User: The target is an Actinomycetota cell filamentation protein: MTANPFQEPEGATPLSPEYVKGLMPTWVATRADLNAVEQENIARAIAWASANRGLSSLPSLMAERSIKMLHARMFADVWKWAGRYRQHDTNMGTNWPYISGQVRDLLEDVLVQVSDIENLPWSADELAVRFHHRLVVIHPFPNGNGRHSRLAADLLVQALGMPAFAWGSENLNRPGEARRAYLDALRTADNSYDYRPLTEFARS

The starting binder is a nanobody: EVQLVESGGGLVQPGRSLTLSCAASGFTFSDASMGWYRQAPGKQRELVAAIGTKGAYYADSVKGRFTISRDNAKNSIYLQMNSLRPEDTALYYCAASLDDDDFAYWGQGTQVTVSS

A model of the two together, with the target as the first chain:
Amino acid sequence: MTANPFQEPEGATPLSPEYVKGLMPTWVATRADLNAVEQENIARAIAWASANRGLSSLPSLMAERSIKMLHARMFADVWKWAGRYRQHDTNMGTNWPYISGQVRDLLEDVLVQVSDIENLPWSADELAVRFHHRLVVIHPFPNGNGRHSRLAADLLVQALGMPAFAWGSENLNRPGEARRAYLDALRTADNSYDYRPLTEFARS
Amino acid sequence: EVQLVESGGGLVQPGRSLTLSCAASGFTFSDASMGWYRQAPGKQRELVAAIGTKGAYYADSVKGRFTISRDNAKNSIYLQMNSLRPEDTALYYCAASLDDDDFAYWGQGTQVTVSS
């Protein structure tokens, strides 16, 4: 049995040994190496998304193909499974056979919510933060779901005419005060359906 | 053309066992996710078990009694159904998902009836 060489931070879902085999750069040996190559890939994905007019329109952004393509762009230089939903259950997230249906339901719900936004009791910011949280709960991919859902929410809130979120202005993939505040805000949304702490965190 | 052909259904007594088979063709089988769904009269079709490249899923109602397996050499999946109950009576469908999307390809179904 081969141990996973990449120590996960507290509160993260461990990547199963099978998915670790999908690592593409052969020189990556440590968590720090992995973080660096992922950060570079994600930076290119952000630049691509900002320039891609097909992601600037709400109907195009809220297509399942676009959600998967975003994850692919974020991780395709690093992971063979980039852009593909997990095919196994973990200790969190929806059961894997329901991922596609639940993502499509979520995307349709967002389109309905935006079309009727004047009748909702929350801001565009909260709408996008709720979208982010539902993606986190579904947990569609083997890894990278936090960063993926935050970028998807940034694109959504920008499509609604607001500036992108800052998400605490920190790398949330590292241990620290910002990560703890983020996880606490997620737990509040999970347990109480109170999105105010998470929305405040997203703008901080 | 994707084809899924189920077999192995029948009438069985409560507590007995039955094995369903599904032969697949028209796609790269080893890359696909496969599943068994069932539909009882008057009820919605429900996922019973699914098998991907790495592992399996079971609905709570069948966990511990049913086992899904796949044989990539024969392009087939199986559902071993043990300790059958009358509430397992349904039309059982084989289904496939080729791109980690919904199960979009379906067989014609095989009837399982659990009755005294």

Where do they meet?

Advisor: The nanobody covers the target's helical Trp96, Pro97 and Tyr98 and a loop carrying Arg84, Tyr85 and Gln87. Its CDR2 also reaches target Glu18 and Tyr19, while its acidic CDR3 meets target Lys68 and Arg104. Numbering is sequential along each chain, without an antibody scheme. All structures and binding effects here are computed, and none is measured. Each step modifies the template, meaning the best design so far.

User: What about binder alanine 50 to lysine, in CDR2? The alanine rests against target Trp96 and Pro97.

Advisor: This is computed to be strongly unfavorable, so the starting design remains the template. No reliable binding arrangement emerges. A long, charged side chain probably fits poorly where a methyl group meets two rings.

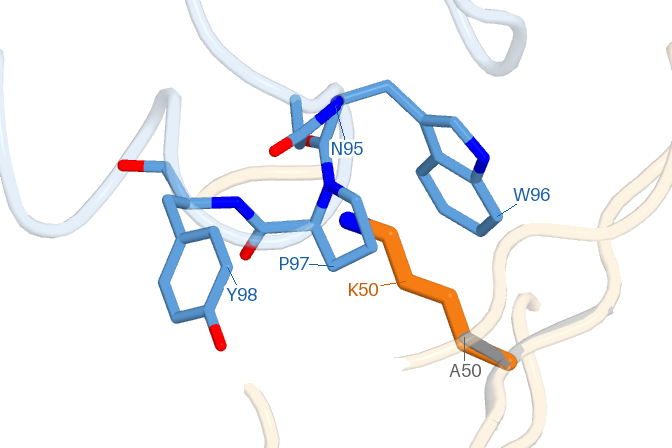
Binder alanine 50 to lysine, overlaid on the template's pose, with the old side chain gray, the new one orange and target Asn95 through Tyr98 blue. Only one of the repeated predictions is pictured each time, with dashes for its possible hydrogen bonds; the description keeps to bonds found in a majority of the models.

User: And phenylalanine 103 to isoleucine, in CDR3? The ring only grazes target Pro97.

Advisor: The replacement is computed to be unfavorable, and Phe103 stays. The variant cannot be placed with confidence. So light a contact does not explain the loss, though the ring may support the binder's own loop.

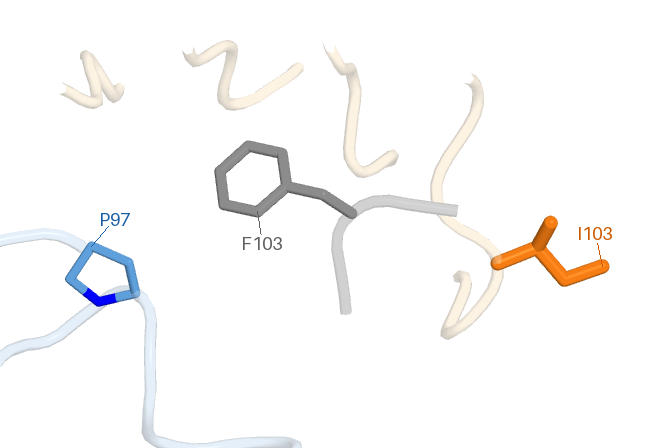
Binder phenylalanine 103 to isoleucine, overlaid on the template's pose beside target Pro97.

User: What about alanine 50 to tryptophan with aspartate 101 to lysine? Binder Ala50 touches target Trp96 and Pro97, while Asp101, in CDR3, forms a salt bridge with target Lys68 near the target's like-charged Glu64.

Advisor: Together they are computed to be strongly unfavorable, and neither is kept. There is no dependable model of the complex. Tryptophan may crowd the target's rings, and lysine gives up the salt bridge, but their effects cannot be separated.

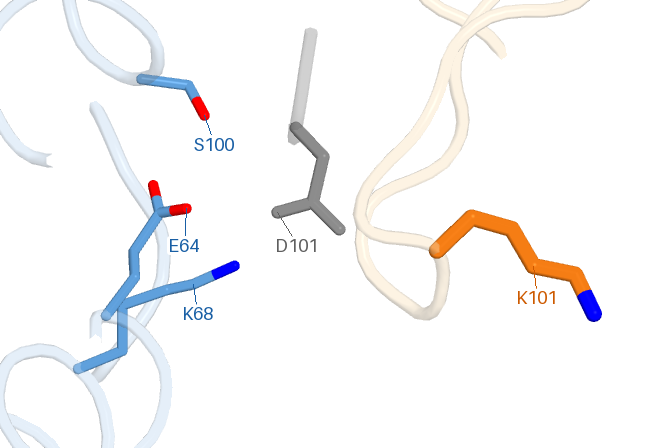
Binder aspartate 101 to lysine, overlaid on the template's pose near target Glu64, Lys68 and Ser100.

User: From those same contacts, how do alanine 50 to glutamate and aspartate 101 to glutamate fare?

Advisor: This pair is also computed to be strongly unfavorable, leaving the template unchanged. The binder's placement is uncertain even though position 101 keeps its charge. All the larger residues tried at binder position 50 accompany large losses, suggesting limited room, although only lysine appears alone.

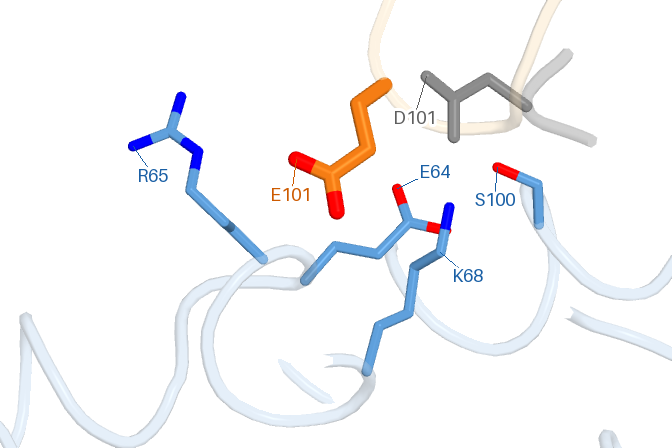
Binder aspartate 101 to glutamate, overlaid on the template's pose near target Glu64, Arg65 and Lys68.

User: How about tyrosine 57 to methionine with phenylalanine 103 to tyrosine? Tyr57, in CDR2, lies across target Asn95 through Tyr98, and binder Phe103 brushes target Pro97.

Advisor: The step is computed to be strongly unfavorable and is dropped. No trustworthy contacts emerge. Flexible methionine may be a poor substitute for a broad, flat ring, though the added hydroxyl at position 103 could also matter.

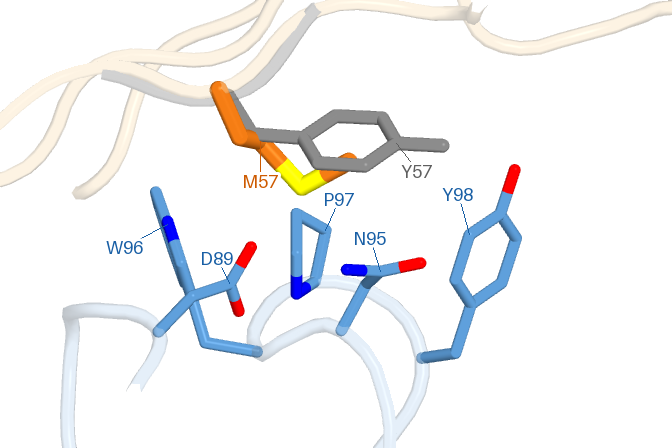
Binder tyrosine 57 to methionine, overlaid on the template's pose beside target Asn95 through Tyr98.

User: What happens with aspartate 31 to glutamate and lysine 54 to glycine? Asp31, in CDR1, has no lasting target contact, while Lys54, in CDR2, leans on target Glu18 and Tyr19.

Advisor: These are computed to be favorable, and both enter the template. Binder Glu31 still has no steady partner, but Gly54 makes a backbone-to-backbone hydrogen bond with target Gln87. Removing the lysine may help CDR2 settle against that loop, though neither replacement can take the credit alone.

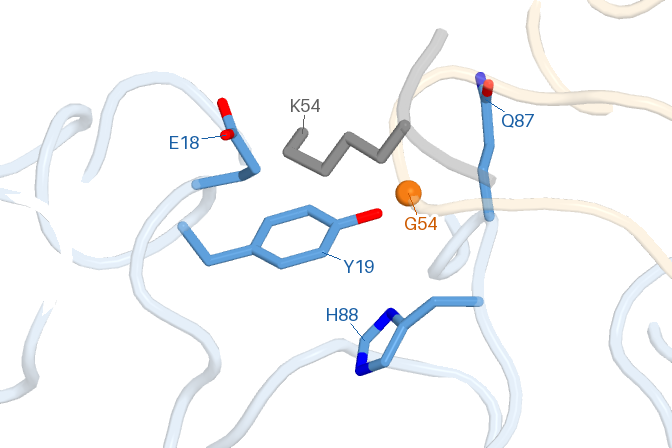
Binder lysine 54 to glycine, with target Glu18, Tyr19, Gln87 and His88.

User: And serine 33 to alanine, in CDR1? The serine hydrogen-bonds to target Gln87 and touches target Trp96.

Advisor: It is computed to be favorable, so Ala33 carries forward. The hydrogen bond disappears while the tryptophan contact remains. A methyl group plausibly suits that aromatic surface better than a hydroxyl, which must shed water to be buried.

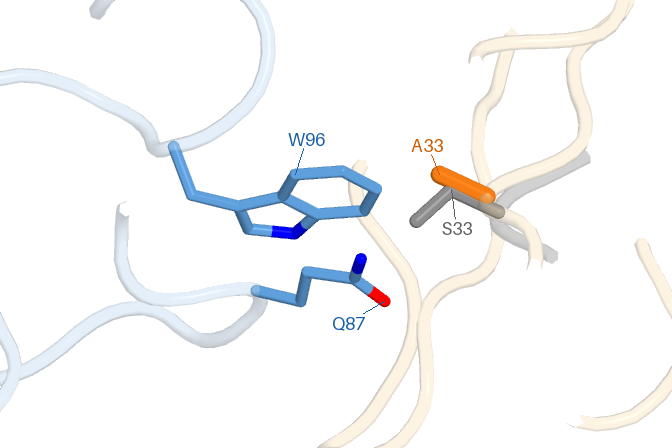
Binder serine 33 to alanine, with target Gln87 and Trp96.

User: What about threonine 53 to serine, in CDR2? In this template, its backbone hydrogen-bonds to target Gln87.

Advisor: The change is computed to be roughly neutral, and Thr53 stays. Serine keeps the backbone bond and adds a side-chain bond to the same glutamine. That addition apparently offers little over bonding with water.

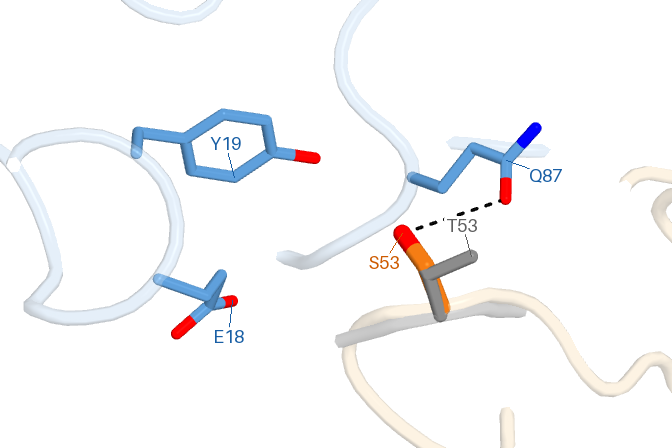
Binder threonine 53 to serine, with target Glu18, Tyr19 and Gln87.

User: Consider alanine 56 to threonine with tyrosine 57 to phenylalanine, both in CDR2. Ala56 skims target Trp96, while Tyr57 contacts target Asn95, Pro97 and Tyr98, hydrogen-bonding to the last.

Advisor: The pair is computed to be favorable and joins the template. Binder Thr56 still only skims the tryptophan, and Phe57 retains the ring's packing without its hydrogen bond. The backbone bond with target Gln87 shifts from binder Gly54 to Gly55. The hydroxyl at position 57 thus seems dispensable, but either replacement could supply the gain.

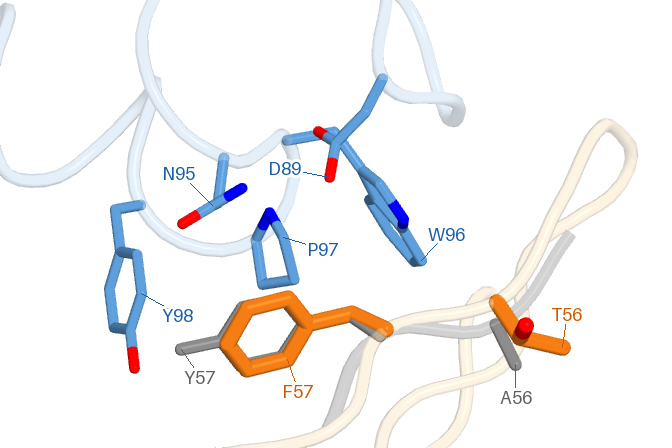
Binder tyrosine 57 to phenylalanine and alanine 56 to threonine, with target Asn95 through Tyr98.

User: What of glycine 52 to phenylalanine with aspartate 100 to tyrosine? Gly52, in CDR2, lightly touches target Gln87 and Trp96. Asp100, in CDR3, pairs with target Lys68, contacts target Arg84 and Tyr85, and hydrogen-bonds to the latter's backbone.

Advisor: Computed to be strongly unfavorable, this step leaves the template as it is. No convincing complex forms in the prediction. A ring may not fit at position 52, and tyrosine removes a charge pair, so either could be responsible.

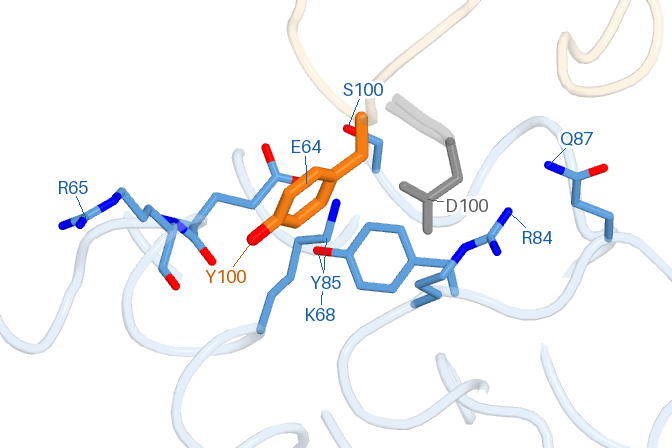
Binder aspartate 100 to tyrosine, overlaid on the template's pose near target Lys68, Arg84 and Tyr85.

User: And binder aspartate 101 to asparagine? The aspartate still bridges to target Lys68, close to target Glu64.

Advisor: This is computed to be favorable, and the template takes Asn101. It loses the salt bridge but nestles against target Tyr85 and Trp96, hydrogen-bonding to target Gln87 and the backbones of target Arg86 and Trp96. Binder Thr56 gains a backbone bond to target Trp96, while binder Asp99 loses its backbone bond to target Lys68. Relief from repulsion by target Glu64 is a likely reason, perhaps helped by the new contacts.

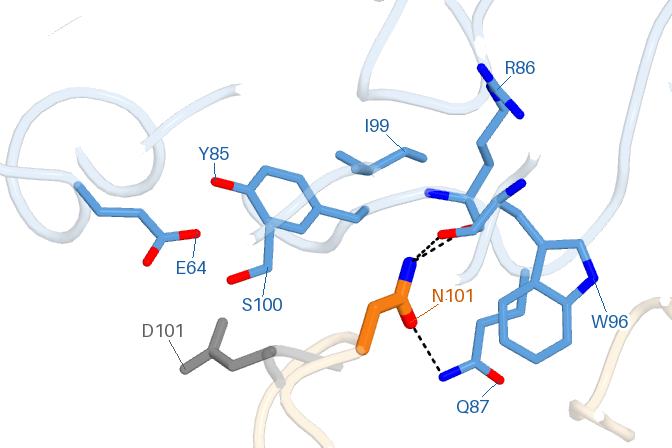
Binder aspartate 101 to asparagine, with target Glu64, Tyr85, Arg86, Gln87 and Trp96.

User: How does binder glycine 54 to glutamate fare? The glycine makes only glancing contact with target Tyr19, Gln87 and His88.

Advisor: It is computed to make little difference, so Gly54 remains. Glutamate lies against target Glu18, Tyr19 and Gln87. Any benefit from the extra contact may be offset by bringing two acids together.

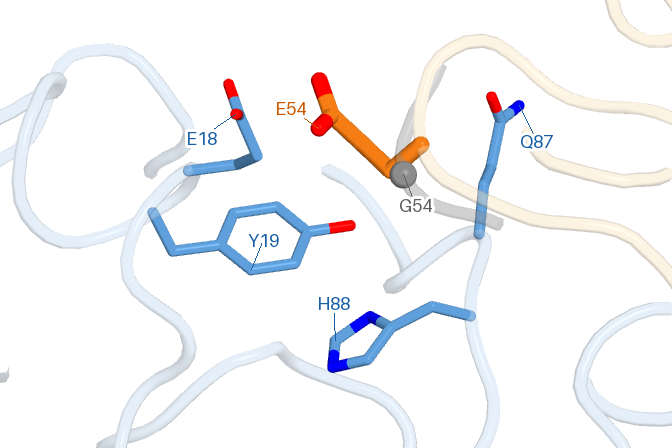
Binder glycine 54 to glutamate, with target Glu18, Tyr19, Gln87 and His88.

User: What about glycine 54 to leucine, starting from the same glancing contacts?

Advisor: Again the result is computed to be about even, and the template holds. Leucine rests on target Glu18 and Tyr19. Since glycine, an acid and a hydrophobic residue perform alike, packing here probably contributes little.

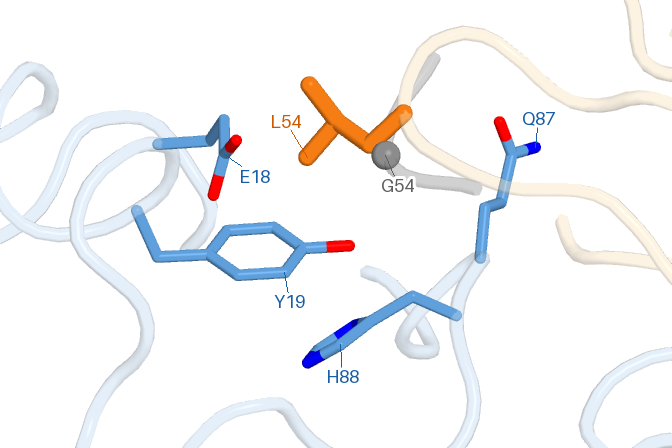
Binder glycine 54 to leucine, with target Glu18, Tyr19, Gln87 and His88.

User: Suppose glycine 52 to phenylalanine comes with phenylalanine 57 to asparagine. Binder Gly52 just reaches target Gln87 and Trp96, and binder Phe57 covers target Asn95 through Tyr98.

Advisor: That combination is computed to be strongly unfavorable and is set aside. Its binding geometry is unresolved. Both steps containing Phe52 fare badly, which fits crowding, but neither isolates it, and asparagine also sacrifices the aromatic surface at position 57.

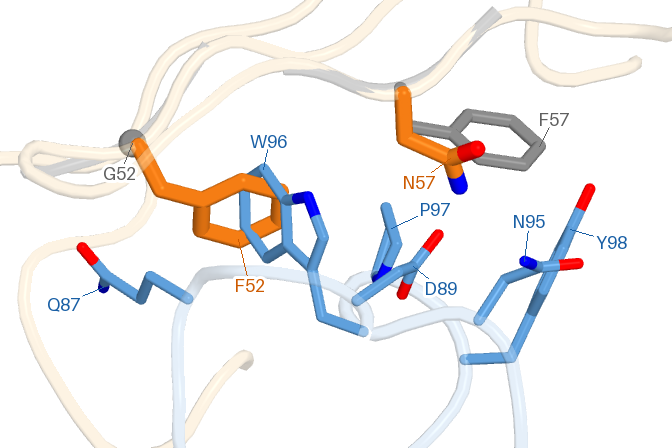
Binder phenylalanine 57 to asparagine and glycine 52 to phenylalanine, overlaid on the template's pose near target Gln87 and Asn95 through Tyr98.

User: And binder asparagine 101 to arginine? The asparagine touches target Tyr85 and Trp96, with hydrogen bonds to target Arg86, Gln87 and Trp96.

Advisor: The replacement is computed to be essentially neutral, so Asn101 stays. Arginine loses those contacts and sits near the target's positive Lys68. Binder Asp99 regains its backbone bond to that lysine, while binder Phe103 loses its packing against target Trp96 and Pro97. These contacts do not readily explain the tie, which suggests that shedding the negative charge matters more than asparagine's particular bonds.

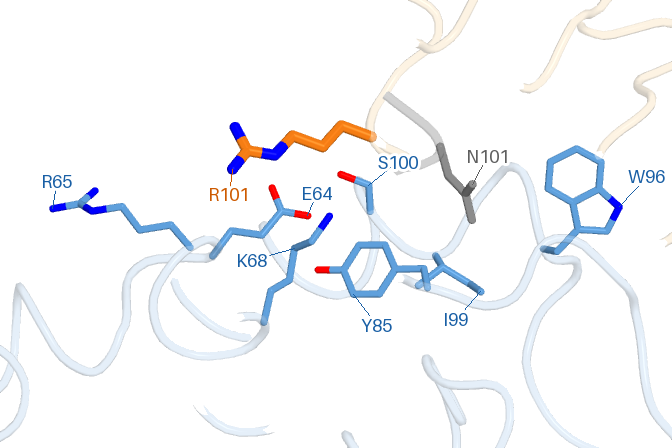
Binder asparagine 101 to arginine, with target Glu64, Lys68, Tyr85 and Trp96.

User: What about binder threonine 53 to glutamine? The threonine now bonds to target Gln87 through both backbone and side chain.

Advisor: The effect is computed to be negligible, and Thr53 is retained. Glutamine uses its backbone to bond with target Tyr19 and Gln87, losing the side-chain bond. Threonine, serine and glutamine all keep the backbone link to target Gln87, which may be what counts.

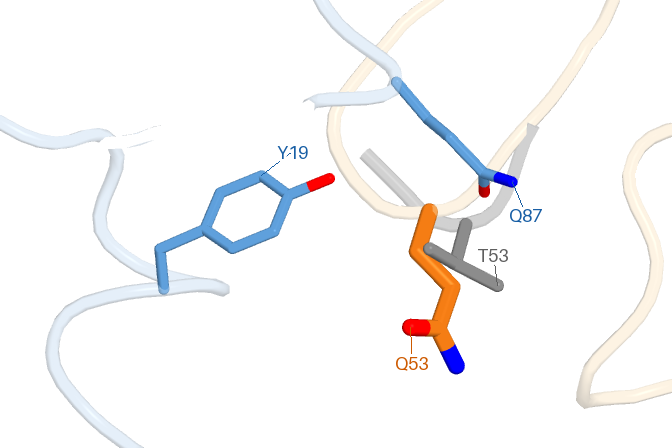
Binder threonine 53 to glutamine, with target Tyr19 and Gln87.

User: Which design is best overall?

Advisor: It is the template reached with aspartate 101 to asparagine: EVQLVESGGGLVQPGRSLTLSCAASGFTFSEAAMGWYRQAPGKQRELVAAIGTGGTFYADSVKGRFTISRDNAKNSIYLQMNSLRPEDTALYYCAASLDDNDFAYWGQGTQVTVSS

It also carries Glu31, Ala33, Gly54, Thr56 and Phe57. Together, the replacements are computed to be strongly favorable relative to the start, and the interface is predicted with confidence.

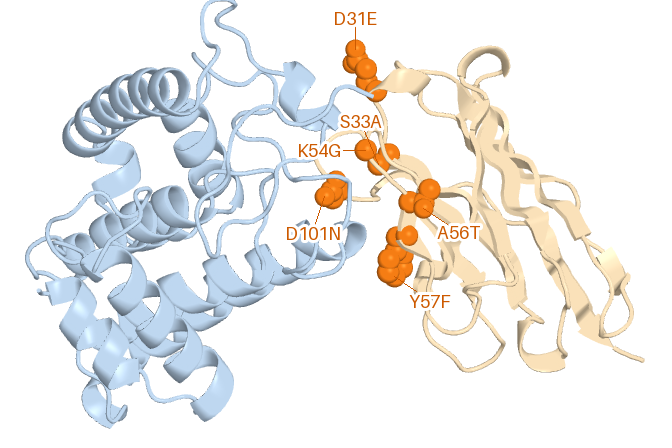
The whole final complex, with the target pale blue, the binder pale orange and side chains that differ from the start as orange spheres.

User: What does this target want from a binder?

Advisor: The predictions favor a close, nonpolar fit around target Trp96, Pro97 and Tyr98. The binder supplies small alanines at 33 and 50, framework Leu47, and aromatic rings at 57 and 103. Backbone hydrogen bonds from binder positions 53 and 55 hold target Gln87, with some freedom of side chain at 53 and 54.

In CDR3, the favored design keeps acids facing the target's basic residues. Asp99 pairs with target Lys68, Asp102 pairs with target Arg104, and Asp100 lies against target Lys68, Arg84 and Tyr85, although none of these acids is varied alone. Binder position 101 is predicted to do better without a negative charge near target Glu64.

The predictions argue against enlarging binder Ala50 or putting isoleucine at 103. With less certainty, because the evidence comes from paired replacements, they also discourage bulk at 52, losing the ring at 57 and losing the acid at 100.